Heavy-chain and light-chain edits in a modelled antibody Fv against a bacterial NADPH--hemoprotein reductase

The target was a probable NADPH--hemoprotein reductase from Bacteria, and the sequence used may be one domain of it. The site posed a problem of mixed chemistry: acidic side chains lay close to a basic patch, with small greasy surfaces and exposed loop backbone between them. A binder therefore had to match charge, cover nonpolar surface and satisfy the backbone at once. The binder was an antibody Fv, numbered sequentially along each chain. Structures and outcomes alike were computed with a structure prediction model, and none has been tested by experiment.

Target sequence: MAVVILYGSEGGTSELVADNIADVLGDYGDTSLYDMMEFDAGDLDPENFHVIVCSTYGEGELPTGAEPFFEGLEEDEPDLTGLQFALFGLGDKVYEETYNRGGEIIAEKLVSLGAVQVGEHGRHDGSSSIRPKDQAEEWAKNIGEEFLG

Starting binder: VH: QVQLVQSGAEVKKPGSSVKVSCKASGGIFSKYIYSWVRQAPGQGLEWMGGIVLNFDKTNYAQKFQGRVTITADESTSTAYMELSSLRSEDTAVYYCARKRLGPEGVPRSVPNPKDIWGQGTTVTVSS VL: QSALTQPASVSASPGQSITISCTGTSSDVRFFVYVSWYQQHPGKAPKLLIFDVTKRASGVSHRFSGSKSGNTASLTISGLQAEDEADYYCSSYPRALLLVFGTGTKVTVL

The two are predicted to dock like this:
């Protein structure tokens, strides 16, 4: 089973986190890393395992990098029945109500098209002292062991 | 207030190495990208590489791969660039620059701390 | 060479407006999401003028504005003044750890 990692970033943080996750998941299967800005929503394949890495922008909005992918999901409405995905979000608890909302917007759309979210929703708080890499890698190991192992 | 202070000018012989330091003030050091950019006399700006400690990632421009080493010490808030096997063509001003990664989570429309540049370090390679 | 091409020089008289183009040859769409513009006077470090295509850095005159269309970003200097005579560079971050500079433009105030 191939692993497809899609990241949506405003200024590079989700890209770097997704790269850390890809390093871990490469031990569990053939892993590919894509920027949502360049990924055609019609290329989503239910036979692959997906990982969504997404930051939150503005007042709980998608980052600029995720917008073309989301628009593609809206326009093409692909049938994602059987597609499994895990979600790792980036947010800042200072913005309480909108914390990690960007990833949730993507996840809700994928589910509306038939996909199934699996595993615990990973969340990184940008206001914390915890390194994003350490948190993301621990989360990714759990995902790999549970769903790819 | 926020500053990048680089080590002083150096004169080097061909074949030797130089290590330039860049001490940062302000912010959490490990959350920023520190880039090294050089400018030969009369030439444009040339990116050499960068480092970000929070992700344990370093990348180098292909031109410098194998000759440049970029490191950082969080305890002293200092980034370093070492260039080996120096040639006369390496005569240049070497800048460090700090870039904030894009918003980690939920940025408001607040003006950034802008990109910050060090004062530059002149490295002269002559025999 | 550089994936971002600028005119080598532009000149105009005081009070006029000039526009400096920055044109990408890469098919990577990310080259024009995060375009910045720098001003550099002789012997000094580059100074950030514009980031994120259109946003002015703190303390930068409203005479400087940025825009983009397709694979071309533009810096416009209105009301040209003698102190605007400098080198100008566009830059892009197509990857988090990859910085690309344009070829540079020398602005001469006649």
């Amino acid at each position: 089973m191939a692993v497809v990692i899609l990241y949506g970033s405003e200024g590079g943080t989700s890209e770097l986190v997704a790269d850390n996750i890809a390093d871990v998941l490469g031990d569990y299967g053939d892993t590919s890393l894509y920027d949502m800005m360049e990924f055609d929503a019609g290329d989503l394949d239910p036979e692959n395992f997906h990982v969504i890495v997404c930051s939150t922008y503005g007042e709980g909005e998608l980052p600029t990098g995720a917008e073309p992918f989301f628009e593609g999901l809206e326009e093409d409405e692909p049938d994602l029945t059987g597609l499994q995905f895990a979600l790792f979000g980036l947010g800042d608890k200072v913005y309480e109500e909108t914390y990690n909302r960007g990833g949730e917007i993507i996840a809700e759309k994928l589910v509306s098209l038939g996909a199934v979210q699996v595993g615990e929703h990973g969340r990184h708080d940008g206001s914390s002292s915890i390194r994003p890499k350490d948190q993301a890698e621990e989360w990714a190991k759990n995902i790999g062991e549970e769903f790819l192992g | 207030q926020v500053q990048l202070v680089q080590s002083g000018a150096e004169v080097k012989k061909p074949g030797s190495s130089v290590k330039v330091s860049c001490k940062a003030s302000g912010g959490i050091f490990s959350k920023y990208i520190y880039s090294w950019v050089r400018q030969a006399p009369g030439q444009g700006l040339e990116w050499m590489g960068g480092i970000v400690l929070n992700f344990d990632k370093t990348n180098y421009a292909q031109k410098f791969q194998g000759r440049v080493t970029i490191t950082a010490d969080e305890s002293t808030s200092t980034a370093y660039m070492e260039l080996s096997s120096l040639r006369s063509e390496d005569t240049a001003v070497y800048y460090c620059a700090r870039k904030r990664l894009g918003p980690e989570g939920v940025p408001r429309s607040v003006p950034n701390p802008k990109d910050i540049w060090g004062q530059g370090t002149t490295v002269t390679v002559s025999s | 060479q550089s994936a971002l091409t600028q005119p080598a020089s532009v000149s105009a008289s005081p009070g006029q407006s000039i526009t400096i183009s920055c044109t990408g040859t890469s098919s990577d769409v990310r080259f024009f999401v995060y375009v910045s513009w720098y001003q550099q006077h002789p012997g000094k470090a580059p100074k950030l003028l514009i980031f994120d295509v259109t946003k002015r850095a703190s303390g930068v005159s409203h005479r400087f504005s940025g825009s983009k269309s397709g694979n071309t970003a533009s810096l416009t200097i209105s009301g040209l003044q003698a102190e605007d005579e400098a080198d100008y560079y566009c830059s892009s971050y197509p990857r988090a750890l990859l910085l690309v500079f344009g070829t540079g433009t020398k602005v001469t105030v006649l």

In the starting model, heavy-chain Phe55 covered target Thr13, Leu16, Val17 and Pro132, while heavy-chain Lys57 formed salt bridges with target Asp19 and Asp23. Light-chain Arg30 paired with target Asp35 and Glu38. The heavy-chain CDR-H3 loop ran along target loops that included Gly11 and Thr56. This design was the first current lead, and each mutant was compared with the lead of its moment.

Assessed heavy-chain K57I/L101T; the mutant was predicted to underperform the current lead by a wide margin, and the lead was kept. Lys57, in CDR-H2, had rested against target Leu16 and Asp19 besides its salt bridges, and Leu101, in CDR-H3, had covered target Gly12 and Leu16. The mutant's placement was too uncertain for new contacts to be read. Uncharged isoleucine could not have paired with the two aspartates, which probably contributed, but the edits were not separated.

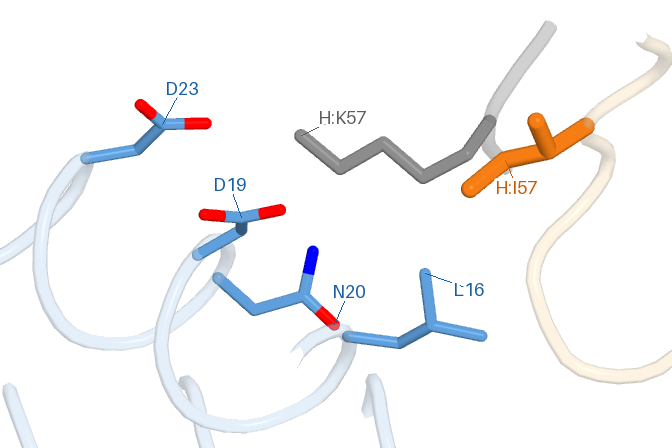
Close-up of heavy-chain K57I near target Leu16, Asp19, Asn20 and Asp23, with the old side chain in gray, the new one in orange and the target's residues in blue. Only one of the repeated predictions is pictured each time, with dashes for its possible hydrogen bonds; the text goes by what most predictions agree on, which may be fewer bonds.

Note on heavy-chain G105Q: predicted binding went up, and the mutant became the current lead. Gly105, in CDR-H3, had offered only a backbone-to-backbone hydrogen bond with target Thr56. Gln105 lay against target Thr56, Gly91, Asp92 and Tyr95, and its side chain hydrogen-bonded to Thr98 and to the backbone of Asp92 and Thr98. Neighbouring Glu104 took up the backbone bond with Thr56. The gain plausibly came from a polar side chain where glycine had none.

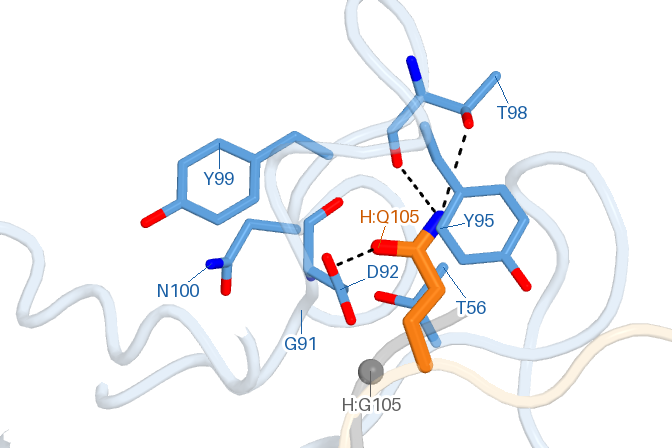
Close-up of heavy-chain G105Q with target Thr56, Gly91, Asp92, Tyr95, Thr98, Tyr99 and Asn100.

Once the heavy-chain F55W/light-chain R30Y mutant was considered, binding was expected to decrease strongly relative to the current lead, which was retained. Trp55 reproduced the contacts of Phe55, including a hydrogen bond from its own backbone to target Asn20. At light-chain position 30, in CDR-L1, tyrosine kept a hydrogen bond to target Asp35 but lost the salt bridges with Asp35 and Glu38. Loss of that positive charge was the likelier cause, although the pair left the tryptophan's share unknown.

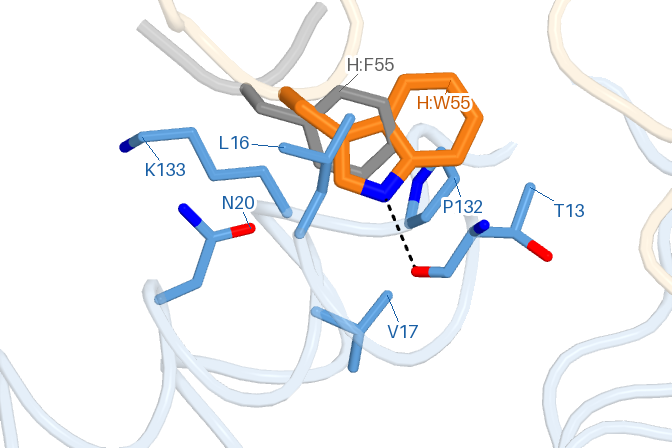
Close-up of heavy-chain F55W with target Thr13, Leu16, Val17, Asn20, Pro132 and Lys133.

The verdict on heavy-chain S30W was reduced predicted binding, so the current lead stood. Ser30, in CDR-H1, had made no lasting contact with the target, whereas Trp30 lay against target Arg131. The added contact did not explain the decline.

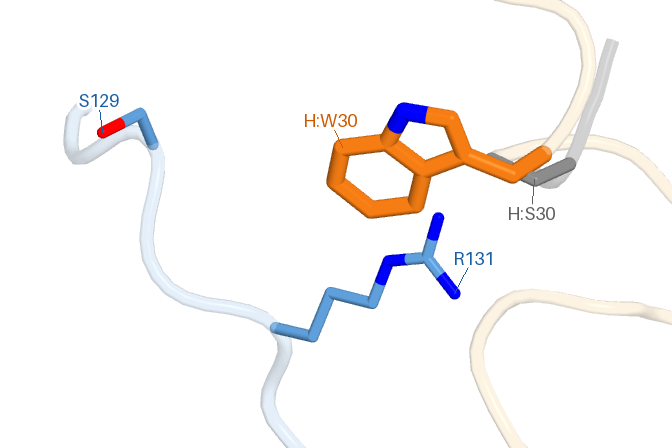
Close-up of heavy-chain S30W with target Ser129 and Arg131.

It was heavy-chain Q105R/light-chain L97N that was evaluated next, and the resulting binder was predicted to be far looser than the current lead, which was kept. Arg105 held most of glutamine's contacts, exchanging the hydrogen bond to the backbone of target Asp92 for one to that of Gly58. Light-chain Leu97, in CDR-L3, had only grazed target Leu16, and Asn97 lost even that. The backbone bond between heavy-chain Glu104 and target Thr56 also disappeared. These changes seemed modest beside the size of the drop, and the edits were not tested apart.

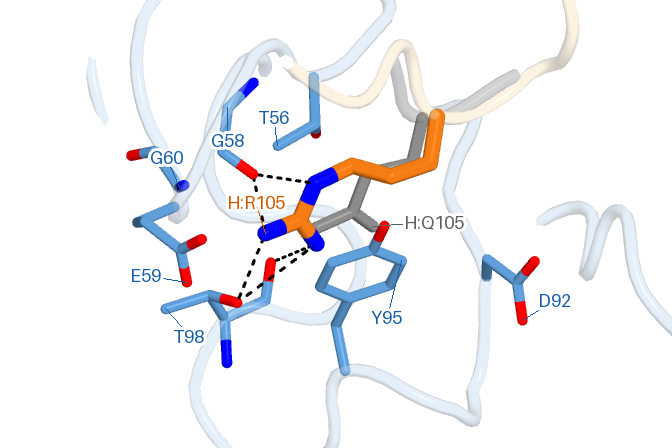
Close-up of heavy-chain Q105R with target Thr56, Gly58, Glu59, Gly60, Asp92, Tyr95 and Thr98.

Assessed light-chain Y34H; the mutant was predicted to perform like the current lead and was not carried forward. Tyr34, in CDR-L1, had hydrogen-bonded through its side chain to the backbone of target Glu10, and His34 did the same. Both side chains are polar and aromatic, which probably made the exchange neutral.

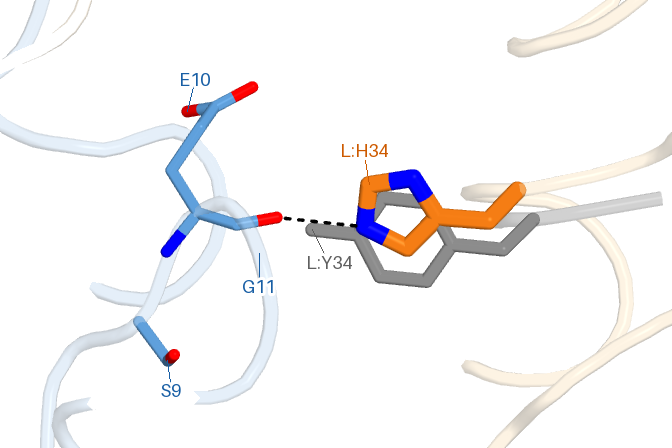
Close-up of light-chain Y34H with target Ser9, Glu10 and Gly11.

Note on light-chain F32Y: predicted binding stayed put, and the current lead was unchanged. Neither Phe32 nor Tyr32, in CDR-L1, made a lasting contact with the target, so the added hydroxyl probably had nothing there to engage.

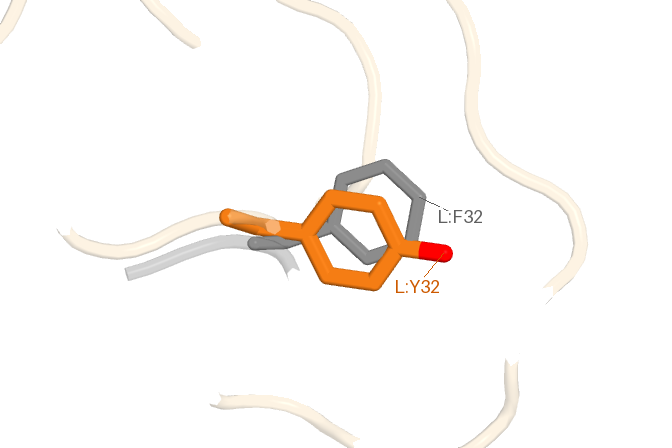
Close-up of light-chain F32Y, with no target residue close enough to be drawn.

Once the heavy-chain N54D/L101I mutant was considered, binding was expected to increase relative to the current lead, and the mutant replaced it. Asn54, in CDR-H2, had hydrogen-bonded to target Arg131; Asp54 formed a salt bridge with it instead. Ile101 kept leucine's cover of target Gly12 and Leu16 and reached Thr13. Heavy-chain Asp56 meanwhile lost its salt bridge with target Lys133. A negative charge facing arginine was a reasonable source of the gain, but the isoleucine may have supplied some or all of it.

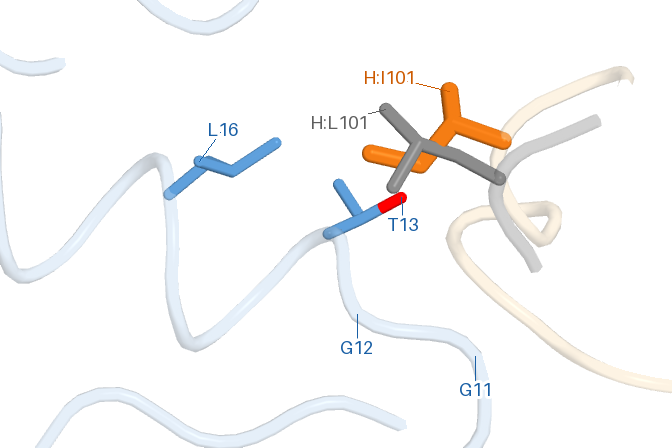
Close-up of heavy-chain L101I with target Gly11, Gly12, Thr13 and Leu16.

The verdict on heavy-chain R108P/light-chain R95L was reduced predicted binding, and the current lead remained. Arg108, in CDR-H3, had lain on target Tyr57 and formed a salt bridge with target Glu61; Pro108 only skimmed Gly58 and Glu59. Light-chain Leu95, in CDR-L3, still rested on target Glu15, as arginine had. Both edits removed positive charge near acidic residues, which probably hurt, though their shares could not be divided.

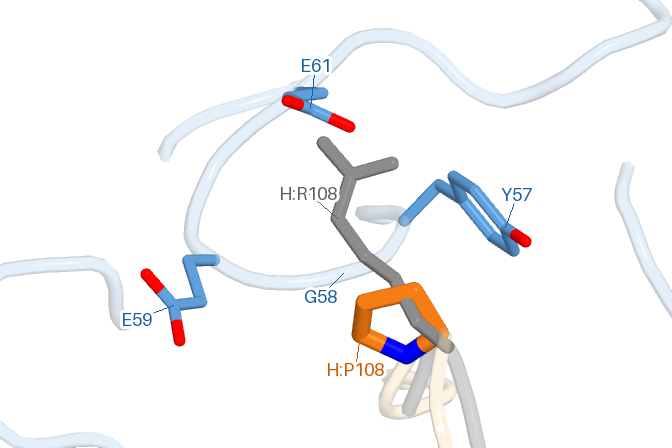
Close-up of heavy-chain R108P with target Tyr57, Gly58, Glu59 and Glu61.

It was heavy-chain D56E that was evaluated next, and the resulting binder was predicted to be as tight as the current lead, which was retained. Asp56, in CDR-H2, had rested on target Lys133. Glu56 did so too, and added salt bridges with Arg131 and Lys133. Both residues carry the same charge, which may be why the longer side chain changed little.

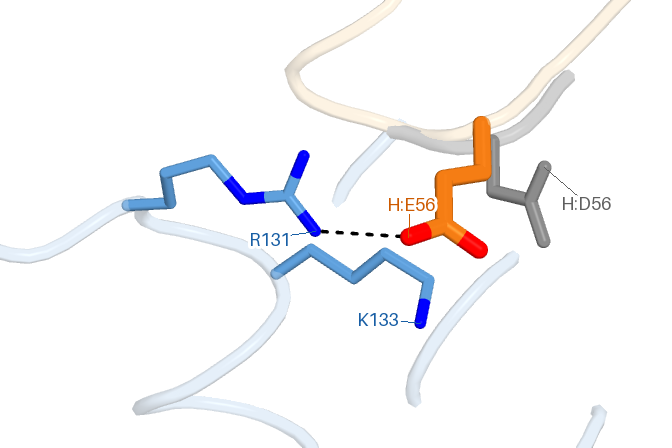
Close-up of heavy-chain D56E with target Arg131 and Lys133.

Assessed heavy-chain P103R/light-chain V29I; the mutant was predicted to outperform the current lead and took its place. Neither Pro103 nor Arg103, in CDR-H3, held a lasting contact in these models. Light-chain Ile29, in CDR-L1, covered target Met37 just as valine had. Elsewhere, heavy-chain Glu104 gained a hydrogen bond to target Ser55, and Gln105 regained a backbone bond with Thr56. The contacts at the edited positions did not explain the gain, nor did they show which edit mattered.

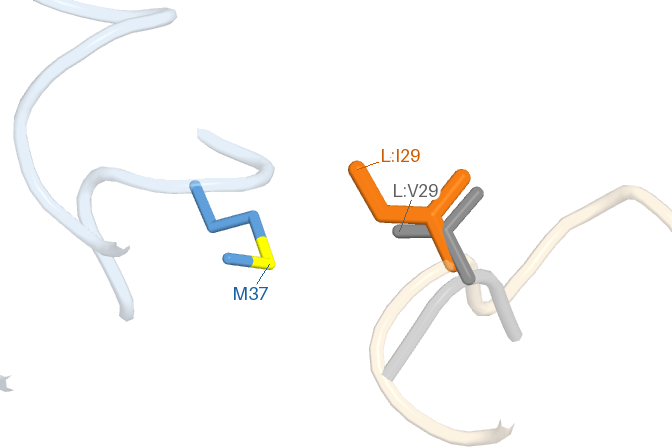
Close-up of light-chain V29I with target Met37.

Note on heavy-chain I101S/light-chain R30T: predicted binding went down sharply, and the current lead was kept. Ile101 had covered target Gly12 and Leu16; Ser101 gave up that cover and made only a backbone hydrogen bond to Thr13. Light-chain Thr30 touched target Met37 and Glu38 but lost arginine's salt bridges with Asp35 and Glu38. Lost nonpolar cover and lost charge pairing both probably contributed, in unknown proportion.

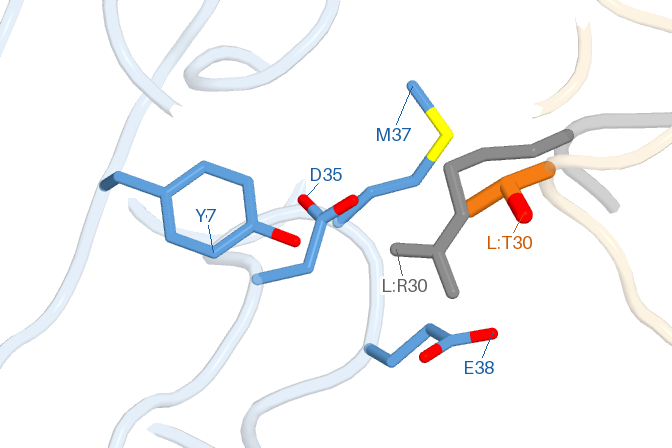
Close-up of light-chain R30T with target Tyr7, Asp35, Met37 and Glu38.

Once the heavy-chain P107H/light-chain I29V mutant was considered, binding was expected to stay level with the current lead, which was not replaced. Pro107, in CDR-H3, had scarcely met target Tyr95. His107 hydrogen-bonded to target Glu59 and, through its backbone, to Tyr95. Light-chain Val29 still covered Met37, while heavy-chain Glu104 lost its contacts with target Ser55. Gains and losses may have offset one another.

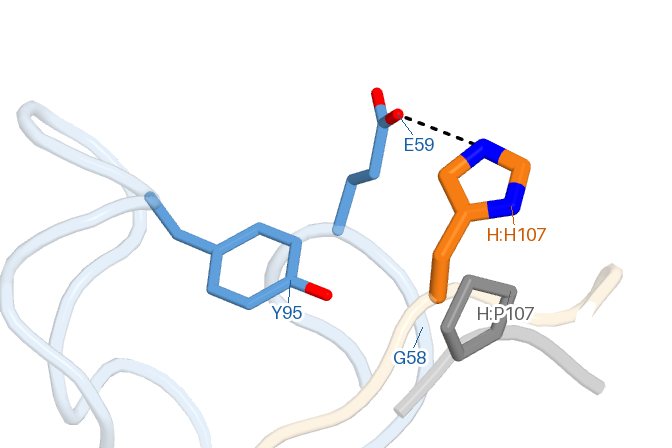
Close-up of heavy-chain P107H with target Gly58, Glu59 and Tyr95.

The verdict on heavy-chain D54G/light-chain L97N was reduced predicted binding, and the current lead stayed. By this stage Asp54 made only marginal contact with target Arg131 and Lys133, and Gly54 did likewise. Light-chain Asn97 again lost leucine's faint touch on target Leu16. Nearby, heavy-chain Phe55 lost Thr13 and Lys57 lost its contact with Leu16. Removing a negative charge beside basic residues may have contributed, but neither edit was isolated.

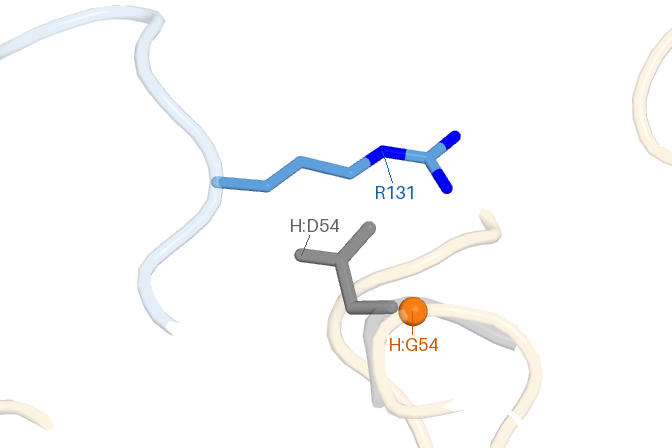
Close-up of heavy-chain D54G with target Arg131.

It was heavy-chain D54I/F55S that was evaluated next, and the resulting binder was predicted to be far looser than the current lead, which was kept. Ile54 lay against target Pro132 and formed a backbone-to-backbone bond with Lys133. Ser55 kept the backbone bond to Asn20 but, of phenylalanine's nonpolar contacts, only that with Leu16. Serine was probably too small and polar to cover this surface, though the isoleucine may also have played a part.

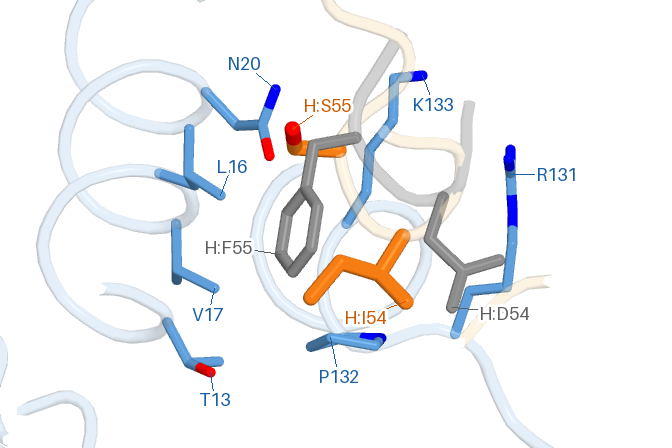
Close-up of heavy-chain D54I/F55S with target Thr13, Leu16, Val17, Asn20, Arg131, Pro132 and Lys133.

Assessed heavy-chain D54Y; the mutant was predicted to perform like the current lead and was not adopted. Tyr54 lay against target Arg131 and Pro132, where Asp54 had made only marginal contact. Glu104 lost its contacts with target Ser55. The broad aromatic surface may have made up for the missing charge.

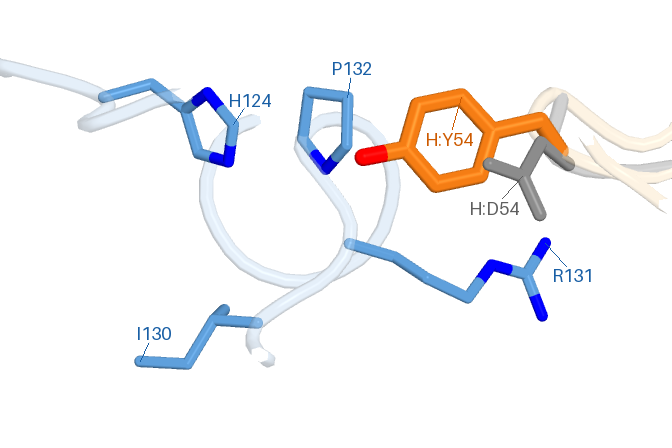
Close-up of heavy-chain D54Y with target His124, Ile130, Arg131 and Pro132.

The best design overall was therefore the heavy-chain P103R/light-chain V29I mutant, which also carried heavy-chain G105Q, N54D and L101I. It was predicted to bind far better than the starting design.

Final binder: VH: QVQLVQSGAEVKKPGSSVKVSCKASGGIFSKYIYSWVRQAPGQGLEWMGGIVLDFDKTNYAQKFQGRVTITADESTSTAYMELSSLRSEDTAVYYCARKRIGREQVPRSVPNPKDIWGQGTTVTVSS VL: QSALTQPASVSASPGQSITISCTGTSSDIRFFVYVSWYQQHPGKAPKLLIFDVTKRASGVSHRFSGSKSGNTASLTISGLQAEDEADYYCSSYPRALLLVFGTGTKVTVL

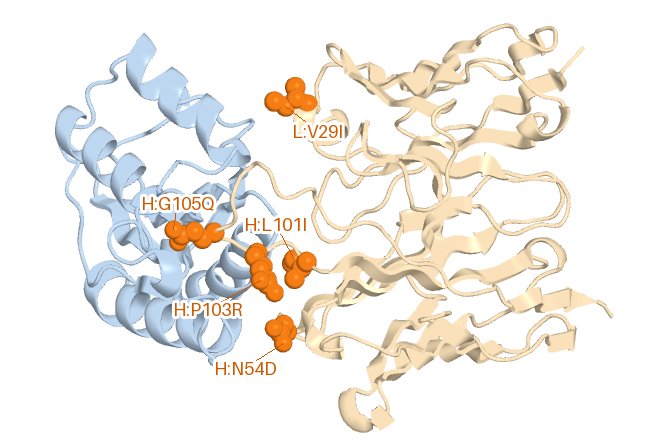
The whole final complex, with the target in pale blue, the binder in pale orange and the side chains that differ from the start as orange spheres.

Taken together, the predictions favored a binder that met each part of this target with matching chemistry. Heavy-chain position 105 gave the clearest lesson, since G105Q was tested alone: a neutral, polar glutamine suited the loops around target Thr56, Asp92 and Thr98, whereas arginine appeared only in a much weaker pair. At heavy-chain position 101, a branched nonpolar side chain over target Gly12 and Leu16 was favored, and the polar replacements both fell within poor pairs. Heavy-chain position 55 appeared to need a large aromatic residue over target Leu16, Val17 and Pro132; phenylalanine was the safe choice, as tryptophan was never tried alone.

Positive charge was favored at heavy-chain Lys57, facing target Asp19 and Asp23, at heavy-chain Arg108, facing Glu61, and at light-chain Arg30, facing Asp35 and Glu38. Each loss of it came in a weaker mutant, always alongside a second edit. Toward the basic patch of target Arg131 and Lys133, heavy-chain position 56 accepted either acidic residue, and position 54 accepted aspartate or tyrosine. Light-chain position 29 needed only a modest nonpolar residue over target Met37, with valine and isoleucine hard to tell apart. The predictions advised against tryptophan at heavy-chain position 30 and, more tentatively, against asparagine at light-chain position 97. The benefit seen with heavy-chain Arg103 remained unexplained, and it should not be read as a rule.